Designing a nanobody against a Syntrophomonadaceae monooxygenase

A tryptophan on a largely helical surface is the most distinctive residue of this site on the antibiotic biosynthesis monooxygenase from Syntrophomonadaceae bacterium. All structures and outcomes here are computed predictions, not measurements.

Target sequence: MITVISELSLKPGKLSVFIEGWAEIVEEYRKEPACHAYNVFVDKNNENVCFMIGKWDDEQAYQNHLESPAYKRAYTYSIGWLTREPETVICRKVI

Starting nanobody sequence: QVQLQESGGGLVQAGGSLRLSCAASGNISSILLVGWYRQAPGKEREFVAAIGRSGGTNYADSVKGRFTISRDNAKNTVYLQMNSLKPEDTAVYYCASGVGKYWGQGTQVTVSS

Here is the predicted structure of the unmutated complex.
Amino acid sequence: MITVISELSLKPGKLSVFIEGWAEIVEEYRKEPACHAYNVFVDKNNENVCFMIGKWDDEQAYQNHLESPAYKRAYTYSIGWLTREPETVICRKVI
Amino acid sequence: QVQLQESGGGLVQAGGSLRLSCAASGNISSILLVGWYRQAPGKEREFVAAIGRSGGTNYADSVKGRFTISRDNAKNTVYLQMNSLKPEDTAVYYCASGVGKYWGQGTQVTVSS
């Protein structure tokens, strides 16, 4: 099981409307058999920064997710709200 | 299921204005966010504007200040007011809902110089 963390930098003042779309996206992701958890967080001190945190079976399952229609729609939706490309880290649990 | 129908496209001179409409029908209680996208010949579909349930908006930088998105909840219709049109705005314009799950058929906008 791996954890994937993506940092999204939003255009100013767009959090509430941006996450209206992501509520729909998260519902779709959580239905994927390889997705064990998917949650969206905002930096408590900076509403322009969101963290998308997903738990996946393994790296191959995550790569398969990146090819899914749901991911492609989520990416196309998200990029218009961001000031730069998402930054993603693939993590293994160590503790 | 949700059905979306665009209207209001056409031919207009540079500097002119058009108003596009996106009428929604079907299971519309699930329609929260509506967006406009456009696709010019030989190019990828690009984001133009979106409006959320509470009225919050977002615009592509290329249209900000010229285009205004609005919604009329009584009519289940979203509008895109396009002012100061440029030849570069020439494209098929699509409305979309469900984060791009539902798409209209598109309406052609052509801006002549």

Numbering runs sequentially along each chain, without an antibody numbering scheme. At the start, the binder's Ala50 and Asn58 lie against that tryptophan, target Trp81, while its Leu33 and Val99 meet target Tyr77. The CDR2 backbone hydrogen-bonds to target Lys11, Lys14 and Glu20. Each step mutates the current lead and is compared with it.

Step 1. S54R, in CDR2, ranks higher. The binder's serine only grazes target Glu20, whereas arginine hydrogen-bonds to target Ser16. The longer side chain probably helps by reaching a polar partner that serine cannot. Arg54 joins the current lead.

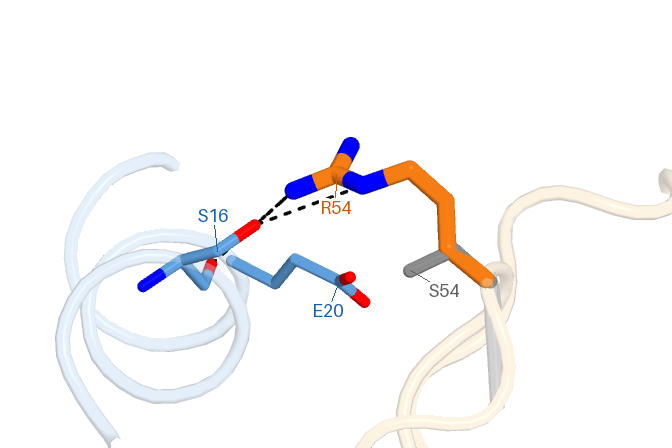
S54R near target Ser16 and Glu20, with the old side chain in gray, the new one in orange and target residues in blue. Here and below, any dashes link polar atoms that lie close in one sampled model; only those that persist from model to model count as bonds in the text.

Step 2. With G52H, also in CDR2, the modelled interaction gets much weaker. The binder's glycine lightly touches target Val17 and Glu20, and histidine leaves no reliable pose. There may be no room for a ring here, or the loop may need a backbone shape that favors glycine.

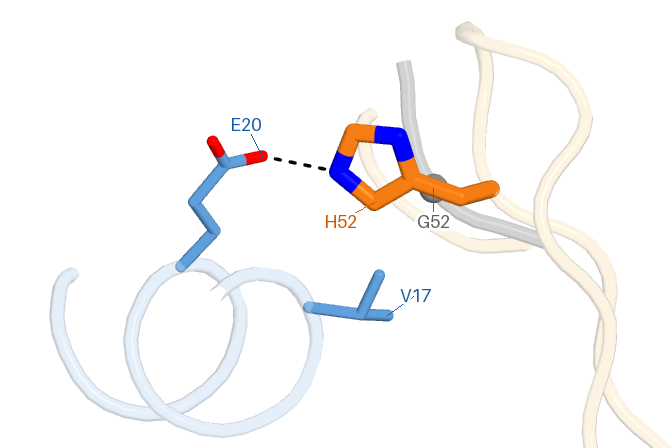
G52H with target Val17 and Glu20.

Step 3. G56N is a far poorer predicted binder. This CDR2 glycine just brushes target Val17, and the asparagine variant cannot be placed with confidence. Glycine may be shaping the loop beside binder Thr57, whose backbone bonds to target Lys14.

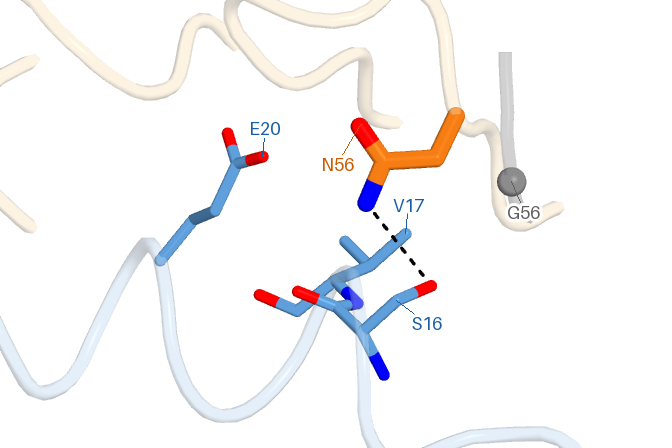
G56N beside target Ser16, Val17 and Glu20.

Step 4. V99A, in CDR3, is predicted to be advantageous. Valine rests on target Gly21, Glu24, Ile25 and Tyr77. Alanine gives up the packing on Glu24 but keeps the rest, including a backbone hydrogen bond to that glutamate. Binder Leu33 also gains packing on target Val17 and Glu20, suggesting that the smaller residue lets the surfaces settle closer. Ala99 is carried forward.

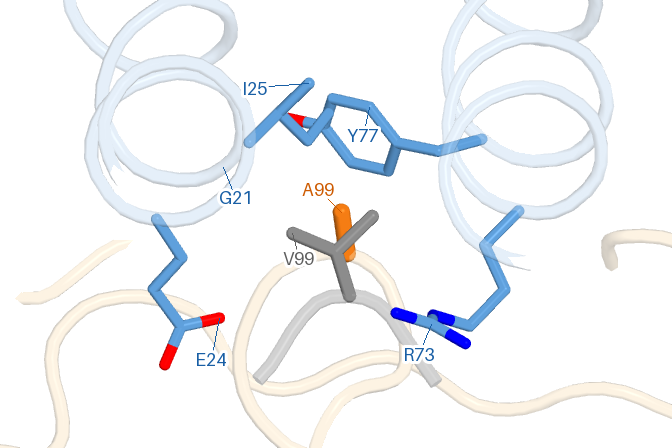
V99A among target Gly21, Glu24, Ile25, Arg73 and Tyr77.

Step 5. N58Y, in CDR2, is greatly inferior by the score. In the current lead, the binder's asparagine hydrogen-bonds to target Lys11 and the backbone of Gly80 while lying against Trp81. Tyrosine yields no dependable pose, perhaps because its ring cannot reproduce that compact polar fit.

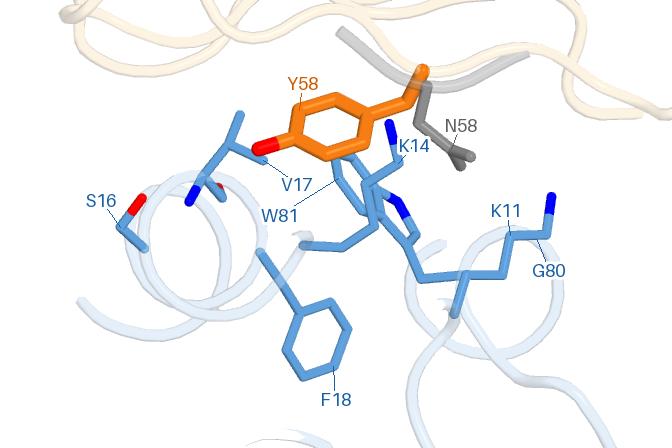
N58Y laid onto the earlier design's pose, with target Lys11, Lys14, Ser16, Val17, Phe18, Gly80 and Trp81.

Step 6. G52A ranks far lower. The binder's light contact with target Val17 and Glu20 gives way to an uncertain pose. Alanine adds only a methyl group, so the difficulty at this position seems to extend to even the smallest side chain.

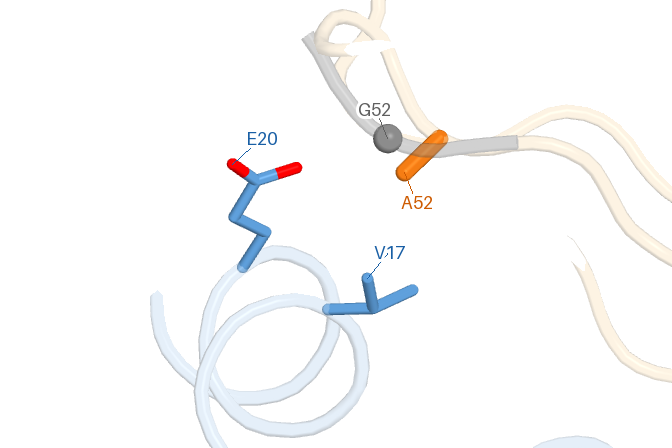
G52A with target Val17 and Glu20.

Step 7. G52I is predicted to be severely damaging. Isoleucine might seem a natural hydrophobic partner for target Val17, which the binder's glycine hardly reaches, but no trustworthy complex emerges. Matching chemistry probably cannot make up for crowding or backbone strain.

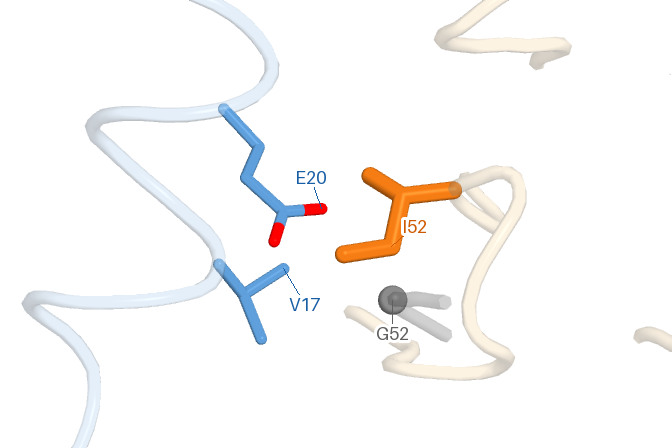
G52I facing target Val17 and Glu20.

Step 8. L33G, in CDR1, makes the modelled interaction much weaker. The binder's leucine spans target Val17, Glu20, Tyr77 and Trp81, linking the two helical stretches of the site. Without that side chain the pose becomes unreliable, consistent with the loss of a hydrophobic anchor.

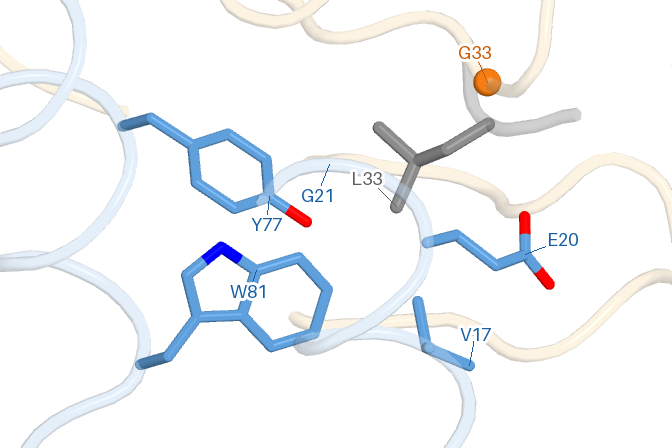
L33G amid target Val17, Glu20, Gly21, Tyr77 and Trp81.

Step 9. The neighboring mutation L32Y gives a much poorer predicted binder. Leucine and tyrosine alike only skim target Glu20, so the ring adds no useful contact. Meanwhile, binder Asn58 and Tyr59 lose their hydrogen bonds to target Lys11. The harm appears indirect, and the local contacts do not explain it.

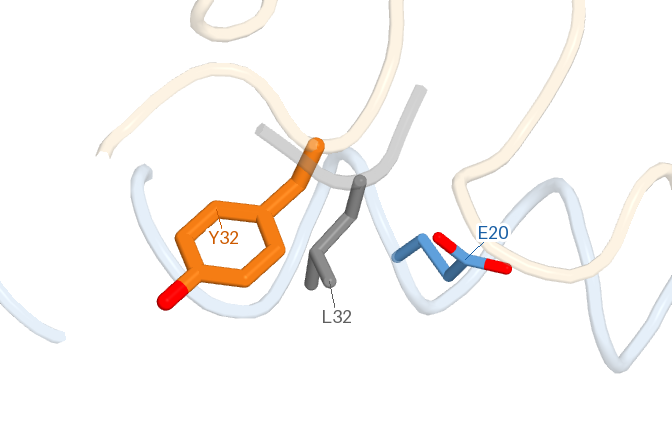
L32Y near target Glu20.

Step 10. L33S ranks lower. Serine gives up leucine's packing and merely brushes target Glu20 and Gly21. Binder Phe47 gains contact with target Trp81, but binder Asn58 loses its bond to target Lys11. Like glycine, serine seems too small to fill this largely hydrophobic space, so Leu33 stays.

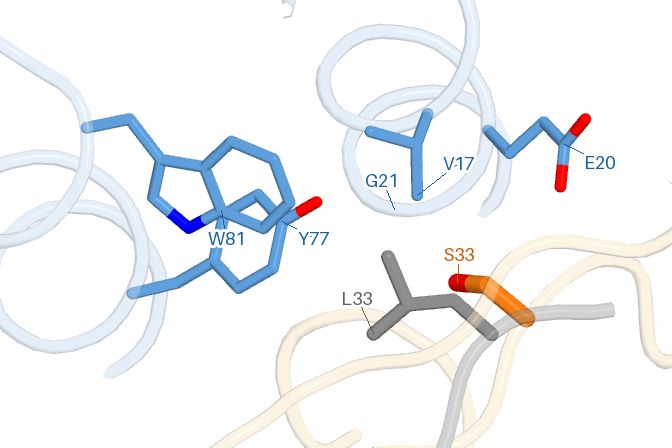
L33S with target Val17, Glu20, Gly21, Tyr77 and Trp81.

Step 11. N58D is predicted to be highly damaging. Aspartate is nearly the same shape as asparagine, yet no convincing pose replaces the contacts with target Lys11, Gly80 and Trp81. It lacks the amide NH2 that can donate a hydrogen bond to the Gly80 backbone, and its charge may sit poorly against the tryptophan.

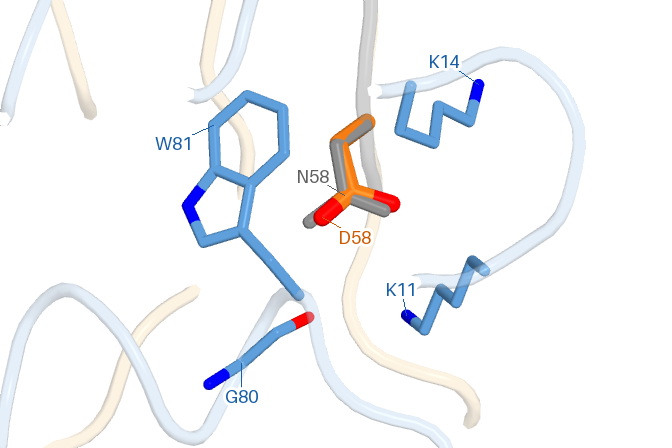
N58D laid onto the earlier design's pose, with target Lys11, Lys14, Gly80 and Trp81.

Step 12. G98P, in CDR3, is superior by the score. Glycine scarcely touches target Gly21, Glu24 and Tyr77, whereas proline nestles against Gly21, Ile25 and Tyr77. Its ring supplies nonpolar surface and may also stiffen the loop. Binder Leu33, Tyr37 and Phe47 gain packing on target Gly21, Thr76 and Trp81, respectively, although binder Asn58 loses its bond to target Lys11. Pro98 enters the current lead.

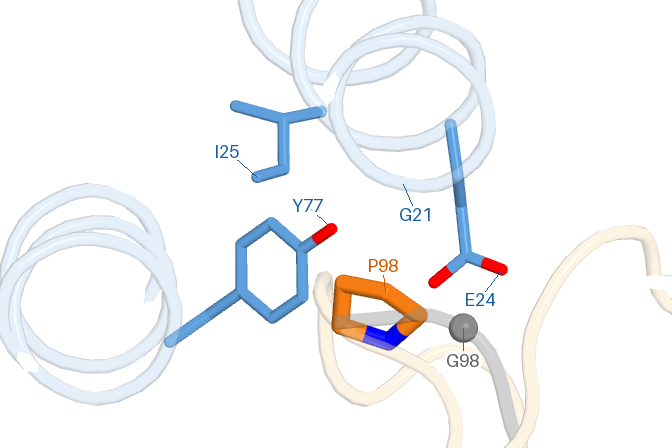
G98P against target Gly21, Glu24, Ile25 and Tyr77.

Step 13. With Y102A, at the end of CDR3, the modelled interaction gets stronger. Tyrosine only grazes target Glu24, while alanine's backbone hydrogen-bonds to target Arg73. Removing the ring may let the loop shift. Binder Leu32 now packs on and bonds to target Glu24, binder Ser97 and Gly100 lose their bonds to it, and binder Ala99 loses its packing on target Ile25. Ala102 is kept.

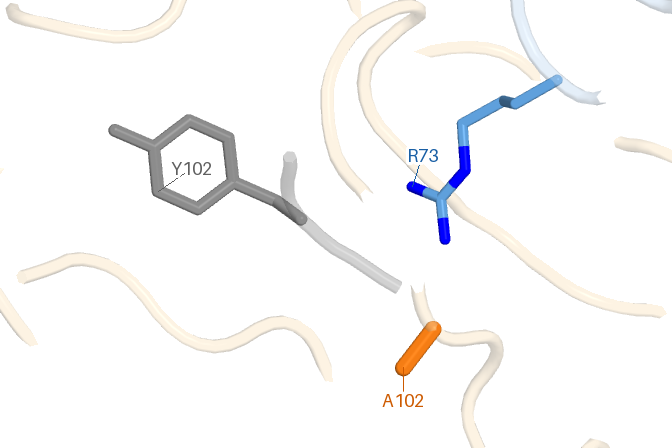
Y102A with target Arg73, the old binder laid onto the new pose.

Step 14. G52E is far inferior by the score. The pose is again unreliable, where glycine had sat lightly against target Val17 and Glu20. Repulsion from Glu20 could contribute, but a need for glycine's size or flexibility better explains all the substitutions tried here.

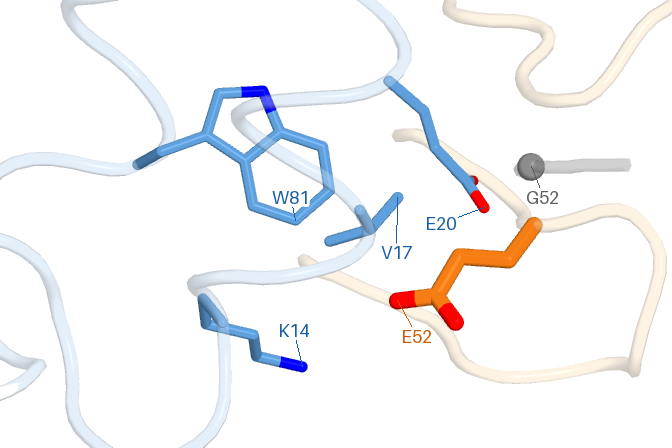
G52E with target Lys14, Val17, Glu20 and Trp81.

Step 15. N58T ranks much lower. Threonine keeps both the hydrogen bond to the target Gly80 backbone and the packing on Trp81, so local contacts do not account for the drop. Elsewhere, binder Leu32 loses packing on target Glu20 and binder Leu33 on target Trp81, while binder Gly100 gains a backbone bond to target Arg73. The branched side chain may subtly reseat the nanobody.

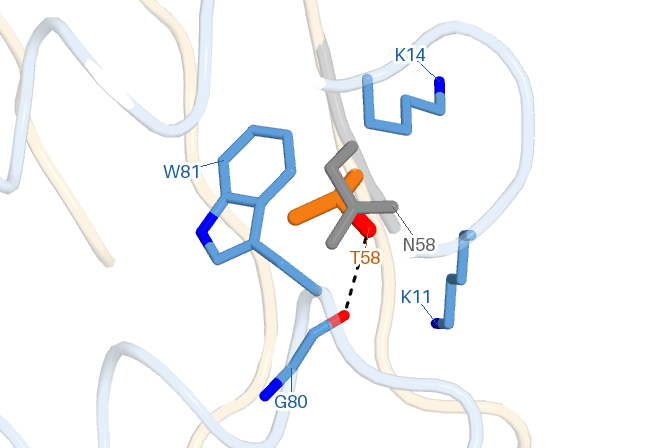
N58T near target Lys11, Lys14, Gly80 and Trp81.

Step 16. L32P and L33M together, in CDR1, give a better predicted binder. Proline makes no lasting target contact, surrendering Leu32's packing on target Glu20 and Glu24 and its backbone bond to Glu24. Methionine keeps Leu33's contacts with target Val17, Glu20, Tyr77 and Trp81, though not Gly21, and binder Ala99 regains target Ile25. A flexible hydrophobic chain beside a stiffer backbone may fit well, but neither mutation can be credited alone. Both are carried forward.

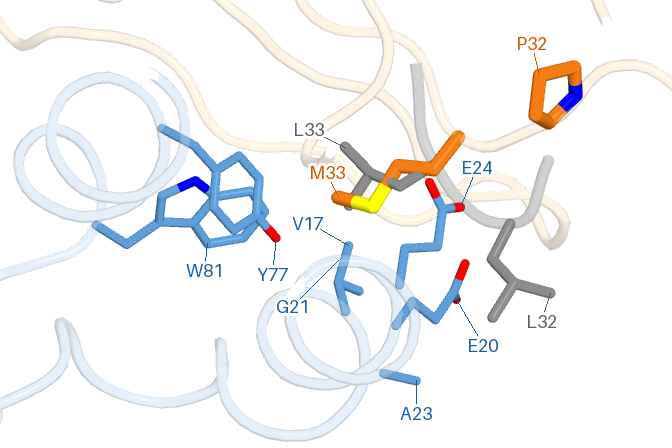
L32P and L33M with target Val17, Glu20, Gly21, Ala23, Glu24, Tyr77 and Trp81.

Step 17. When R54Q is combined with A99V, the modelled interaction gets far weaker. Arg54 by now only brushes target Glu20, and glutamine has no persistent contact. Valine adds target Glu28 to alanine's packing on Glu24 and Ile25, and binder Arg53 gains a salt bridge to target Glu20. However, binder Tyr37, Phe47 and Asn58 lose packing on target Tyr77, Trp81 and Lys14, respectively. Valine may hold the surfaces apart, as step 4 suggests, but the two effects cannot be separated.

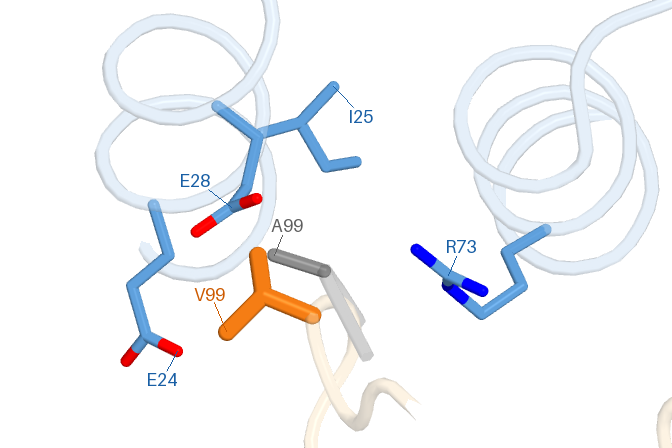
A99V with target Glu24, Ile25, Glu28 and Arg73.

Step 18. The pair N58F and P98G is predicted to be very damaging. Phenylalanine packs on target Lys14, Gly80 and Trp81 but cannot make asparagine's hydrogen bonds to Lys11 and Gly80. Glycine trades proline's packing for faint contact with target Gly21 and Tyr77. Binder Tyr59 and Ser97 also lose backbone bonds to target Lys11 and Arg73, and gains such as a backbone bond from binder Ala99 to target Gly21 do not compensate. Either mutation could be responsible, or both.

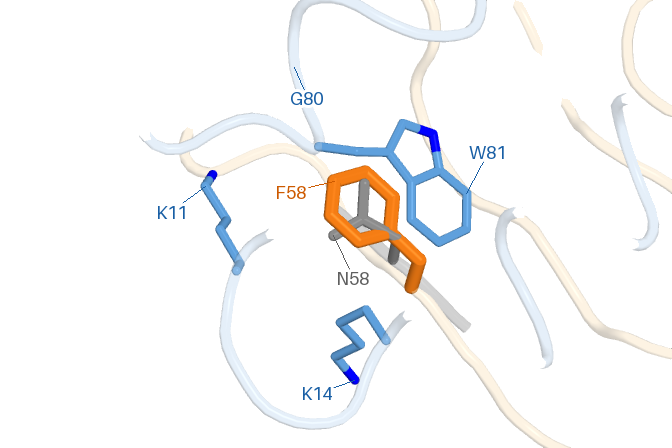
N58F with target Lys11, Lys14, Gly80 and Trp81.

Step 19. G100A, in CDR3, ranks far lower. Glycine and alanine both make only glancing contact with target Arg73. Yet binder Tyr37 and Ala99 lose packing on target Tyr77 and Ile25, and binder Ala102 loses its backbone bond to Arg73. The glycine probably permits a loop shape that supports those contacts, and it is retained.

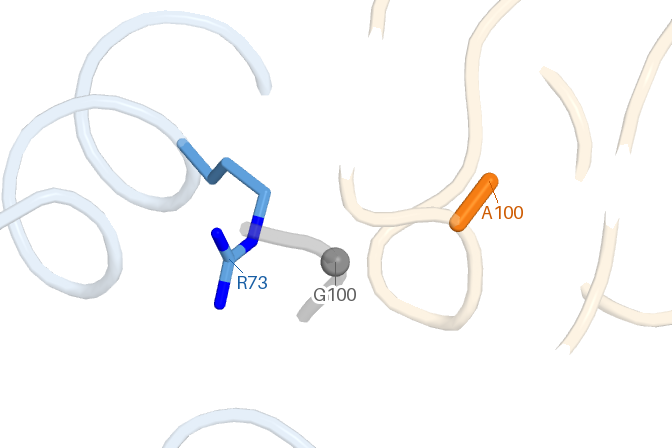
G100A near target Arg73.

The best design overall is the one from step 16, carrying L32P, L33M, S54R, G98P, V99A and Y102A. It ranks far higher than the start, and its interface is predicted with confidence.

Final nanobody sequence: QVQLQESGGGLVQAGGSLRLSCAASGNISSIPMVGWYRQAPGKEREFVAAIGRRGGTNYADSVKGRFTISRDNAKNTVYLQMNSLKPEDTAVYYCASPAGKAWGQGTQVTVSS

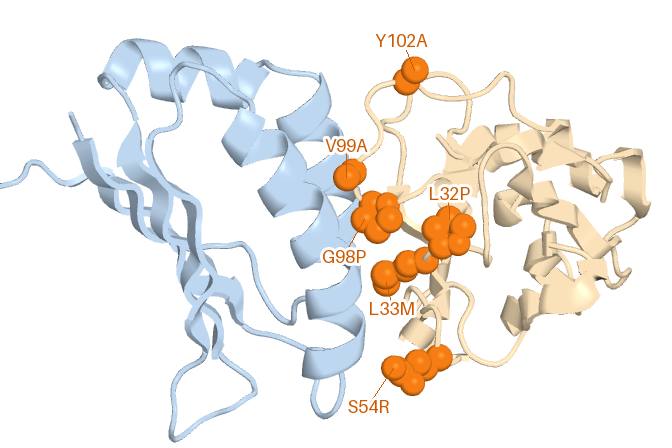
The whole final complex, with the target in pale blue, the binder in pale orange and side chains that differ from the start as orange spheres.

For this target, the predictions favor a sizeable hydrophobic side chain, methionine or leucine, at binder position 33 to cover target Val17, Tyr77 and Trp81. They favor compact Pro98 and Ala99 against the helix bearing target Gly21, Glu24 and Ile25. Binder Tyr37, Phe47 and Ala50 extend the packing across the target stretch from Thr76 to Trp81.

Around this core, the predictions favor asparagine at binder position 58, bonding to target Lys11 and Gly80, with arginine at 54 and alanine at 102. In the final model, binder Asp61 forms a salt bridge with target Lys11, and the binder's backbone bonds to target Lys11, Lys14, Glu20 and Arg73. The changes to avoid, by these predictions, are replacing Asn58, shrinking residue 33, putting tyrosine at 32, and adding side chains to the binder's glycines at 52, 56 and 100.